The target is a DUF4265 domain-containing protein from Myxococcota.

Target sequence: MGSPGKRGLAAVATTVSFDKFWTWLAGHANCILRAGTPEVVLIDHEDFHWTLITEDERTLVVQLARAKDLVGELLVFPAEIAYVQVEPGDAEGEWLFECVVESEKAREVAYHFVMAHEYEDVEHRREEKWTH

Starting nanobody sequence: QLQLVESGGGLVQPGGSLRLSCAASGFSLFNYSTAWVRQPHGKGLEYIAQISAPFGDTYYSDSVKGRFTISRDNAKNTLYLQMNSLKPEDTAMYYCAKSRFSDIRDIDYKGQGTQVTVSS

Predicted starting complex, target first:
Amino acid sequence: MGSPGKRGLAAVATTVSFDKFWTWLAGHANCILRAGTPEVVLIDHEDFHWTLITEDERTLVVQLARAKDLVGELLVFPAEIAYVQVEPGDAEGEWLFECVVESEKAREVAYHFVMAHEYEDVEHRREEKWTH
Amino acid sequence: QLQLVESGGGLVQPGGSLRLSCAASGFSLFNYSTAWVRQPHGKGLEYIAQISAPFGDTYYSDSVKGRFTISRDNAKNTLYLQMNSLKPEDTAMYYCAKSRFSDIRDIDYKGQGTQVTVSS
């Protein structure tokens, strides 16, 4: 059946503080599909896992690893981040988060994260479930 | 195949409580903004409670704020509405609904509904 046409209670948020984003991301690290800078992208794979580390008060680390082997790291410096822009991604169920640095003259995306929705994870888990 | 199935409605006295459930299949509730909407007999739809994606912020209409609580359980892919201090004005058909992926303001799918009747 189609939607009834009544508007929702609140508009979709398009920005969020970096602190809120990072706190949320720490509970959802397994949903990262890719993360990086404009020049370098770390890309997930089924044998990989992501770990978020607070190195110190100035430096956060996003690690991608396969078992014990480090695949790559993204160093994140939160003090320079003005806000995180939140957008739906290109594919259904993807979310794009852009960590924005602003100066008087420019807006730059310093870091980005693309996250998958749980629907794909549910189908993946369903296909991989075992019975005895 | 996407499905939303509401349950938990019934007849209750004023001041009572009910807990509604909405079981989702075919998609993950956590990736979409979801809401409870109600329709009193002969009236339009009223949005009463909402969880917004991706961060899970909650919003309530003034008519239910402080009395109703929306929540969800990721493991069960289920949305809940705890309704306390029920009033005759709360009598309505209750639906759970999801937005299109990108915009909560347009409901693109809702279930068949569950009736709540508050009467002495």

All structures here are computer models, and every effect on binding is predicted from them rather than measured.

What is the net effect on binding when the starting nanobody takes the changes I107L and D108S?

A predicted net loss. Binder I107 rests against target P4, while D108 has no steady partner. The variant cannot be placed reliably on the target, and neither change can be blamed alone.

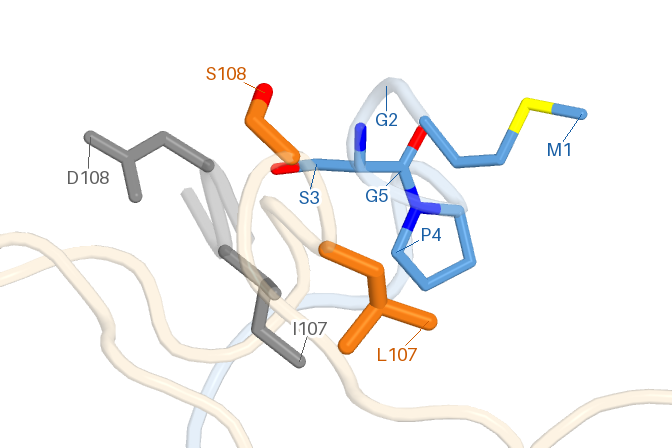
I107L and D108S overlaid on the earlier pose near target S3, P4 and G5, with old side chains gray, new ones orange and target residues blue. Dashes in these pictures mark polar contacts in a single prediction; some don't hold up in repeat predictions, and the text doesn't count them.

Is binding to the target enhanced by S102G?

No, it is predicted to fall below that of the starting design. Binder S102 only grazes target V12, and the glycine variant has no dependable pose. Glycine may loosen the loop, but so faint a contact explains little.

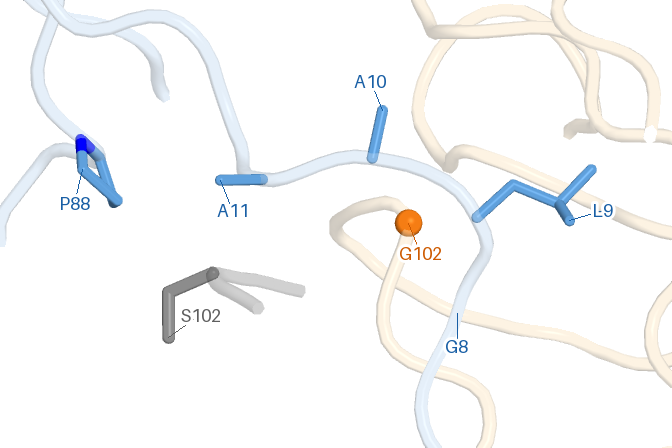
S102G overlaid on the earlier pose, near target G8, L9, A10 and P88.

Would G26Q with S102V make the binder better?

Probably not; it looks worse than the start. Binder G26 makes a backbone hydrogen bond to target Y119, and S102 lies at the edge of target V12. Both replacements add bulk and restrict the backbone, but the modelled complex is too uncertain to show which matters.

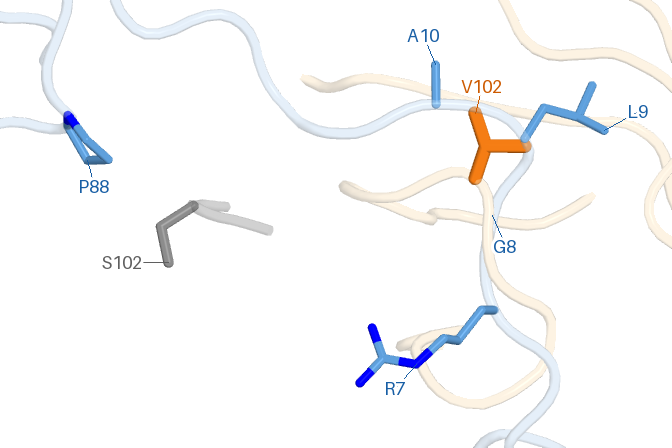
S102V overlaid on the earlier pose, near target R7, L9 and P88.

Relative to the start, would F55Y with I107Y be expected to raise or lower binding?

Lower it, most likely. Binder F55 sits among target V16, K20, W24, V86 and F97, and binder I107 meets target P4. Tyrosine's hydroxyl may suit that largely hydrophobic pocket poorly, though this step neither separates the changes nor yields a trustworthy pose.

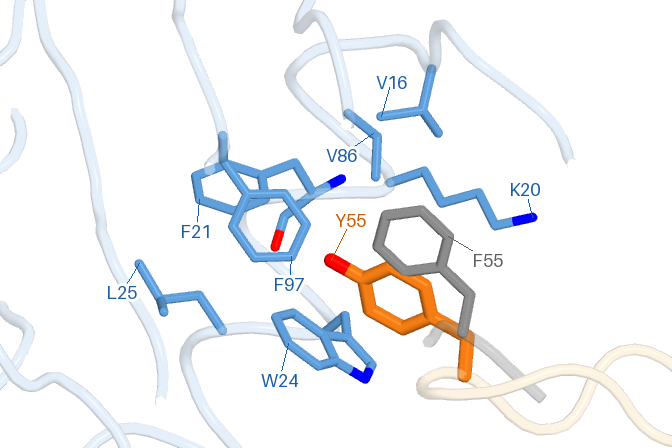
F55Y overlaid on the earlier pose, among target V16, K20, W24, V86 and F97.

Would a variant with F55L and D103G be preferred for engaging the target?

No, the starting design is predicted to bind better. Binder D103 has no steady contact to lose, whereas F55 occupies the pocket beside target W24 and F97. Leucine may fill it less fully, or glycine may unsettle the loop; the variant's placement is too doubtful to tell.

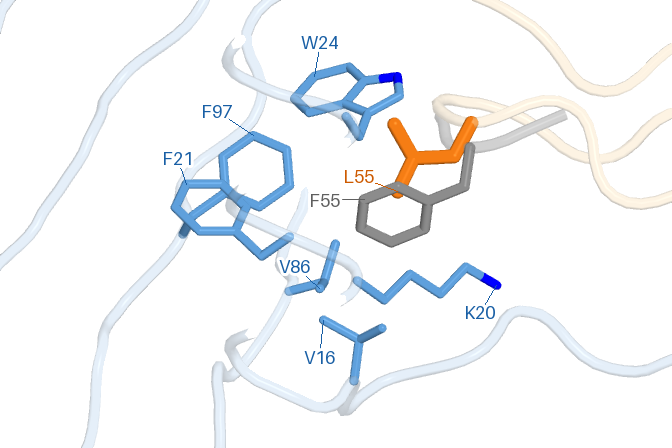
F55L overlaid on the earlier pose, among target V16, W24, V86 and F97.

What is the net effect of making F30Y and D106S together?

A computed loss in binding against the start. Binder F30 has no consistent partner here, and D106 merely brushes target S3. No convincing complex emerges for the variant, and the contacts do not explain the loss.

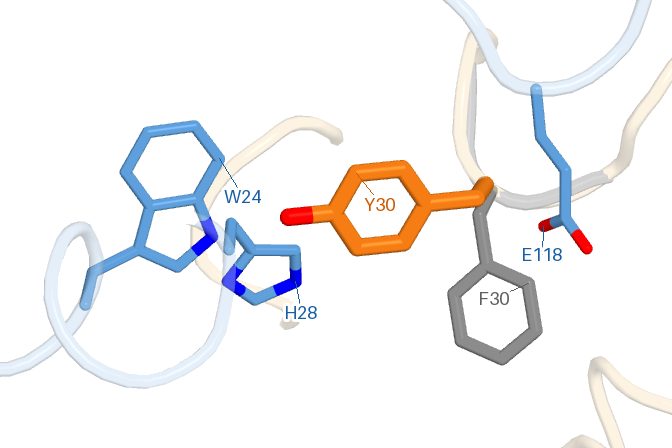
F30Y overlaid on the earlier pose, near target W24, H28 and E118.

Does S28T enhance binding?

No, predicted binding is diminished, so the start remains the best design so far. Binder S28 lies against target Y119. Threonine keeps the hydroxyl and adds a methyl group that might crowd this spot, although there is no reliable pose to confirm it.

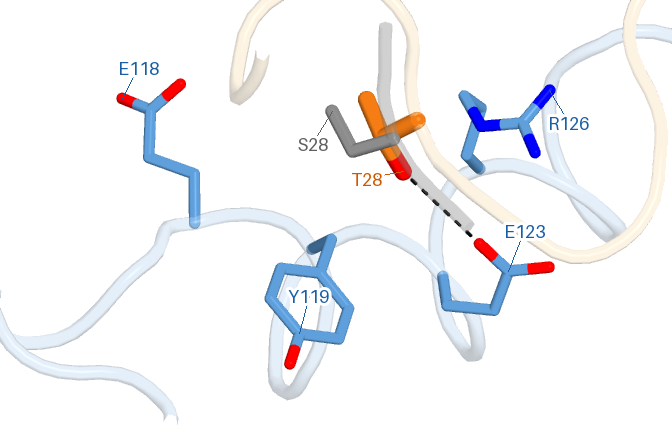
S28T with target E118, Y119, E123 and R126.

Would S33H make the binder better?

Probably, yes, and the change is carried forward. Binder S33 has no steady contact, but histidine reaches target V12 and W95. Its ring plausibly fills space that serine leaves empty beside these nonpolar side chains. A salt bridge also appears between binder R100 and target E92.

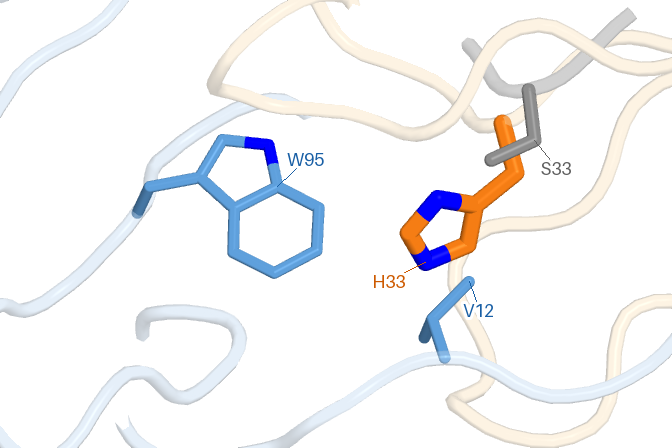
S33H with target V12 and W95.

Relative to the best design so far, which now carries H33, would Y32K be expected to raise or lower binding?

Lower it, most likely, and by a large margin. Binder Y32 both leans on target E92 and hydrogen bonds to it. Lysine could in principle pair with that glutamate, yet the variant finds no convincing pose. This suggests that an opposite charge cannot replace tyrosine's rigid ring and well-placed hydroxyl.

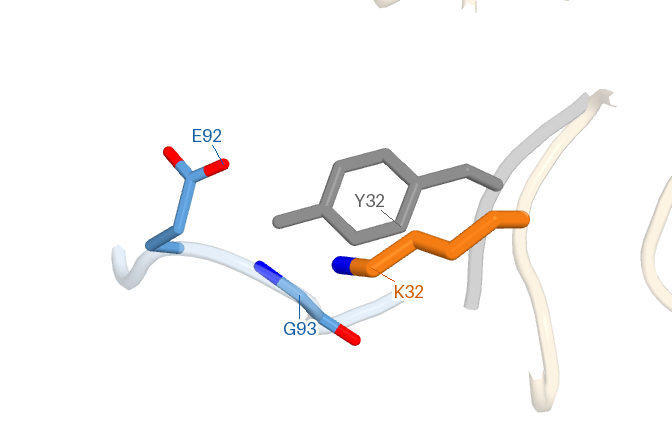
Y32K overlaid on the earlier pose, beside target E92 and G93.

Would the F55R variant be preferred over the best design so far?

No, it is predicted to bind far worse. Binder F55 is now surrounded by target V16, K20, F21, W24, V86 and F97, while the arginine variant cannot be placed with confidence. Burying a charge among these mostly nonpolar groups is probably costly.

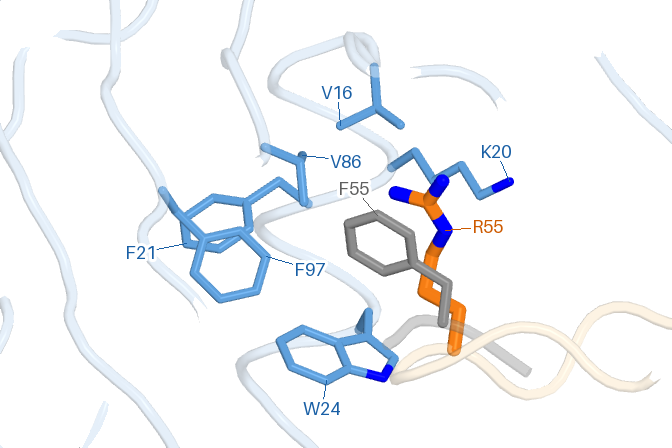
F55R overlaid on the earlier pose, among target V16, K20, F21, W24, V86 and F97.

What is the net effect on binding of F101S?

A predicted net gain, and S101 is kept alongside H33. Binder F101 lies against target P88 and W95 in the starting design, but with H33 present it only skims target V12. Serine makes no steady contact, while binder N31 gains one with target A116. Removing an underused ring may let the rest of the interface settle.

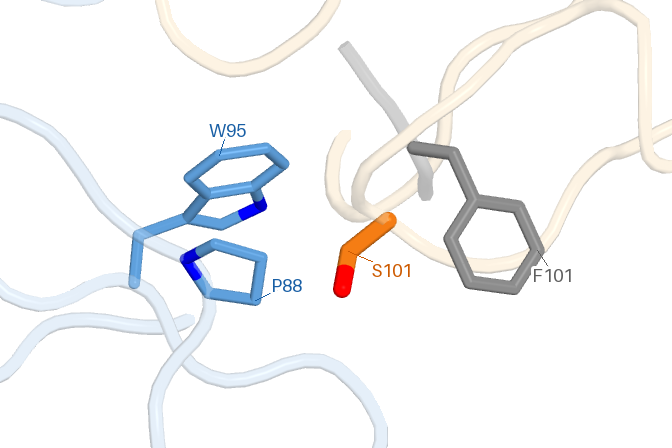
F101S with target P88 and W95.

Is binding enhanced by F27V together with A53S?

No, it is expected to fall below the best design so far. Binder F27 grazes target Y119, and valine grazes both that residue and target E92. Binder position 53 stays against target W95 but becomes more polar. The pose shifts: binder F30 gains packing and a backbone hydrogen bond with target W95, and binder S52 meets target V12. However, the backbone hydrogen bonds from binder G26 to target Y119 and binder N31 to target W95 disappear, as does N31's contact with target A116. These losses may outweigh the gains.

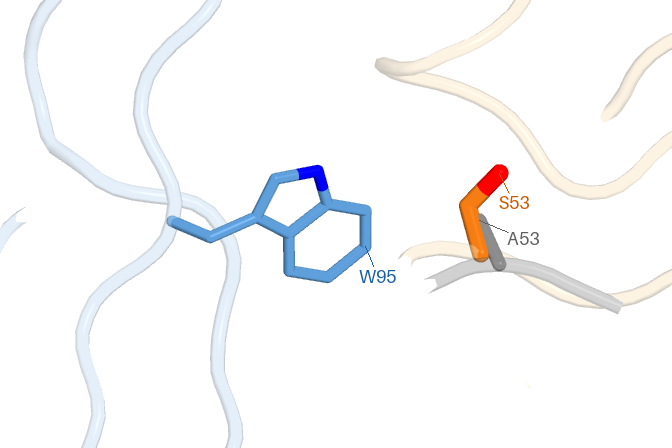
A53S with target W95.

Would S101Y with R105D make the binder better?

Probably not; predicted binding looks about unchanged, and neither change is kept. Unlike serine, binder Y101 rests on target P88. Binder R105 only brushes target K6, and aspartate stays at the fringe of target K6 and R7 without forming a salt bridge. Binder Y59 and I104 gain contacts with target L9 and R7 respectively, to no evident benefit.

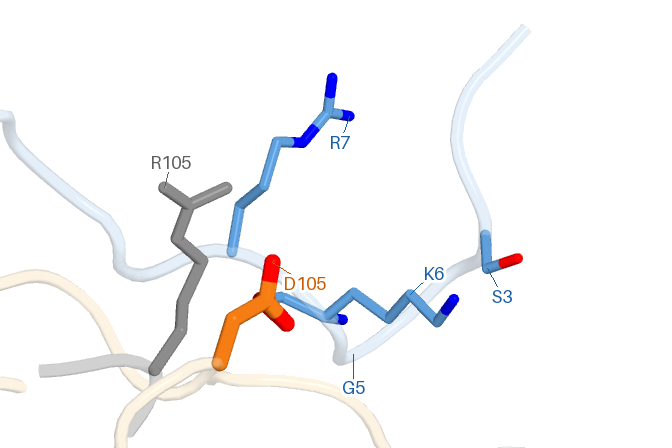
R105D with target S3, G5, K6 and R7.

Would S102G with R105N be expected to raise or lower binding against the best design so far?

Raise it, most likely, and both changes are carried forward. Binder N105 trades arginine's glancing contact with target K6 for a hydrogen bond to the backbone of target G8, a role that suits a short amide. Binder G102 lightly touches target P88 and W95, where serine has no steady partner. S102G alone fares worse in the starting design, so its effect may depend on its neighbors, or N105 may offset it. The gain belongs to the pair.

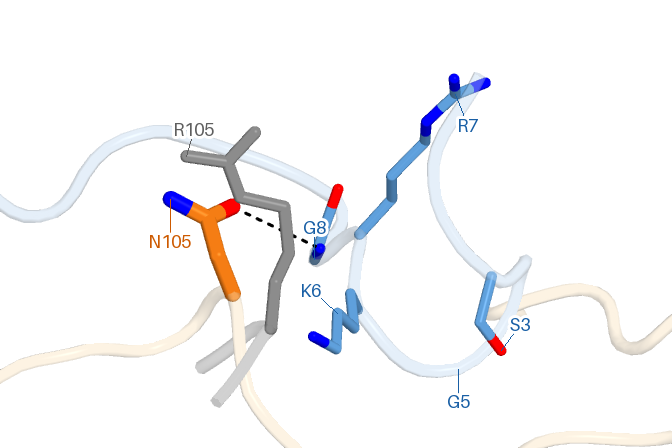
R105N with target G5, K6, R7 and G8.

Would D106Y be preferred over the best design so far?

No; neither is predicted to bind better, so D106 stays. This binder position has no steady target contact as aspartate or as tyrosine, which may explain the tolerance. Binder Y32 loses its contact with target G93 at no apparent cost.

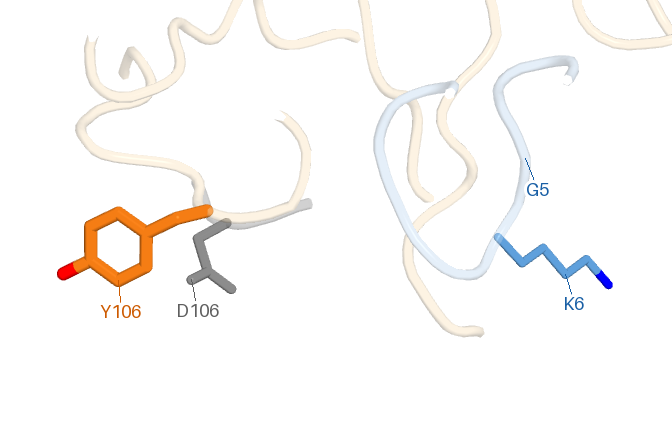
D106Y with target G5 and K6.

What is the net effect when the best design so far takes F30S and S101Y?

A large predicted loss in binding. Binder F30 now lies against target H117, and serine replaces that packing with a hydrogen bond. Binder Y101 presses on target P88, which S101 scarcely reaches. The pose shifts, bringing binder S28 onto target Y119 and binder R100 onto target P88. Binder G26 and N31 lose their backbone hydrogen bonds to target Y119 and W95, and N31 leaves target A116. S101Y is tolerated in an earlier pairing, which casts suspicion on F30S without isolating it.

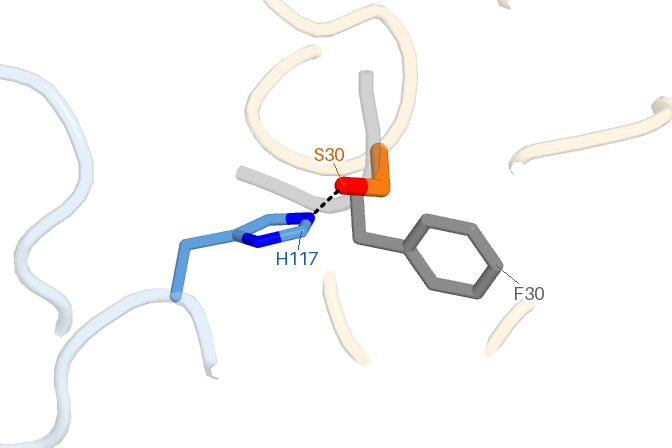
F30S with target H117.

The best design overall carries S33H, F101S, S102G and R105N. It is predicted to bind far better than the start, with a confidently modelled interface.

Final sequence: QLQLVESGGGLVQPGGSLRLSCAASGFSLFNYHTAWVRQPHGKGLEYIAQISAPFGDTYYSDSVKGRFTISRDNAKNTLYLQMNSLKPEDTAMYYCAKSRSGDINDIDYKGQGTQVTVSS

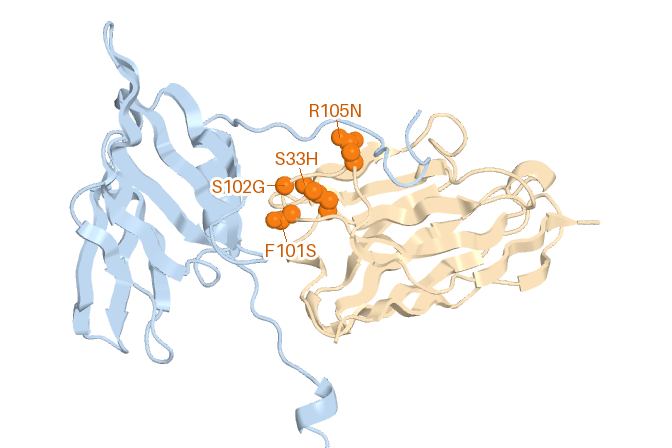
The whole final complex, with the target pale blue, the binder pale orange and side chains that differ from the start as orange spheres.

What does this target want from a binder?

The predictions favor a hydrophobic core, with binder P54 and F55 against target W24, V86 and F97, and binder D57 forming a salt bridge with target K20 nearby. Target W95 takes the binder's small A53 and the ring of H33, which also reaches target V12. On one flank, binder Y32 holds target E92, binder F30 and N31 meet target H117, and the backbones of binder G26 and N31 bond to target Y119 and W95. On the other, binder Y47, Q50, Y59 and N105 engage the target loop from G5 to A10, using rings for packing and amides for hydrogen bonds to its backbone. Serine is favored over phenylalanine at binder position 101, and glycine at 102 when paired with N105.

The predictions argue most clearly against a positive charge at binder position 32 or 55, and every variant that replaces F55 fares worse. They also disfavor threonine at binder position 28, and changes that gain new contacts at the price of the backbone hydrogen bonds of G26 and N31.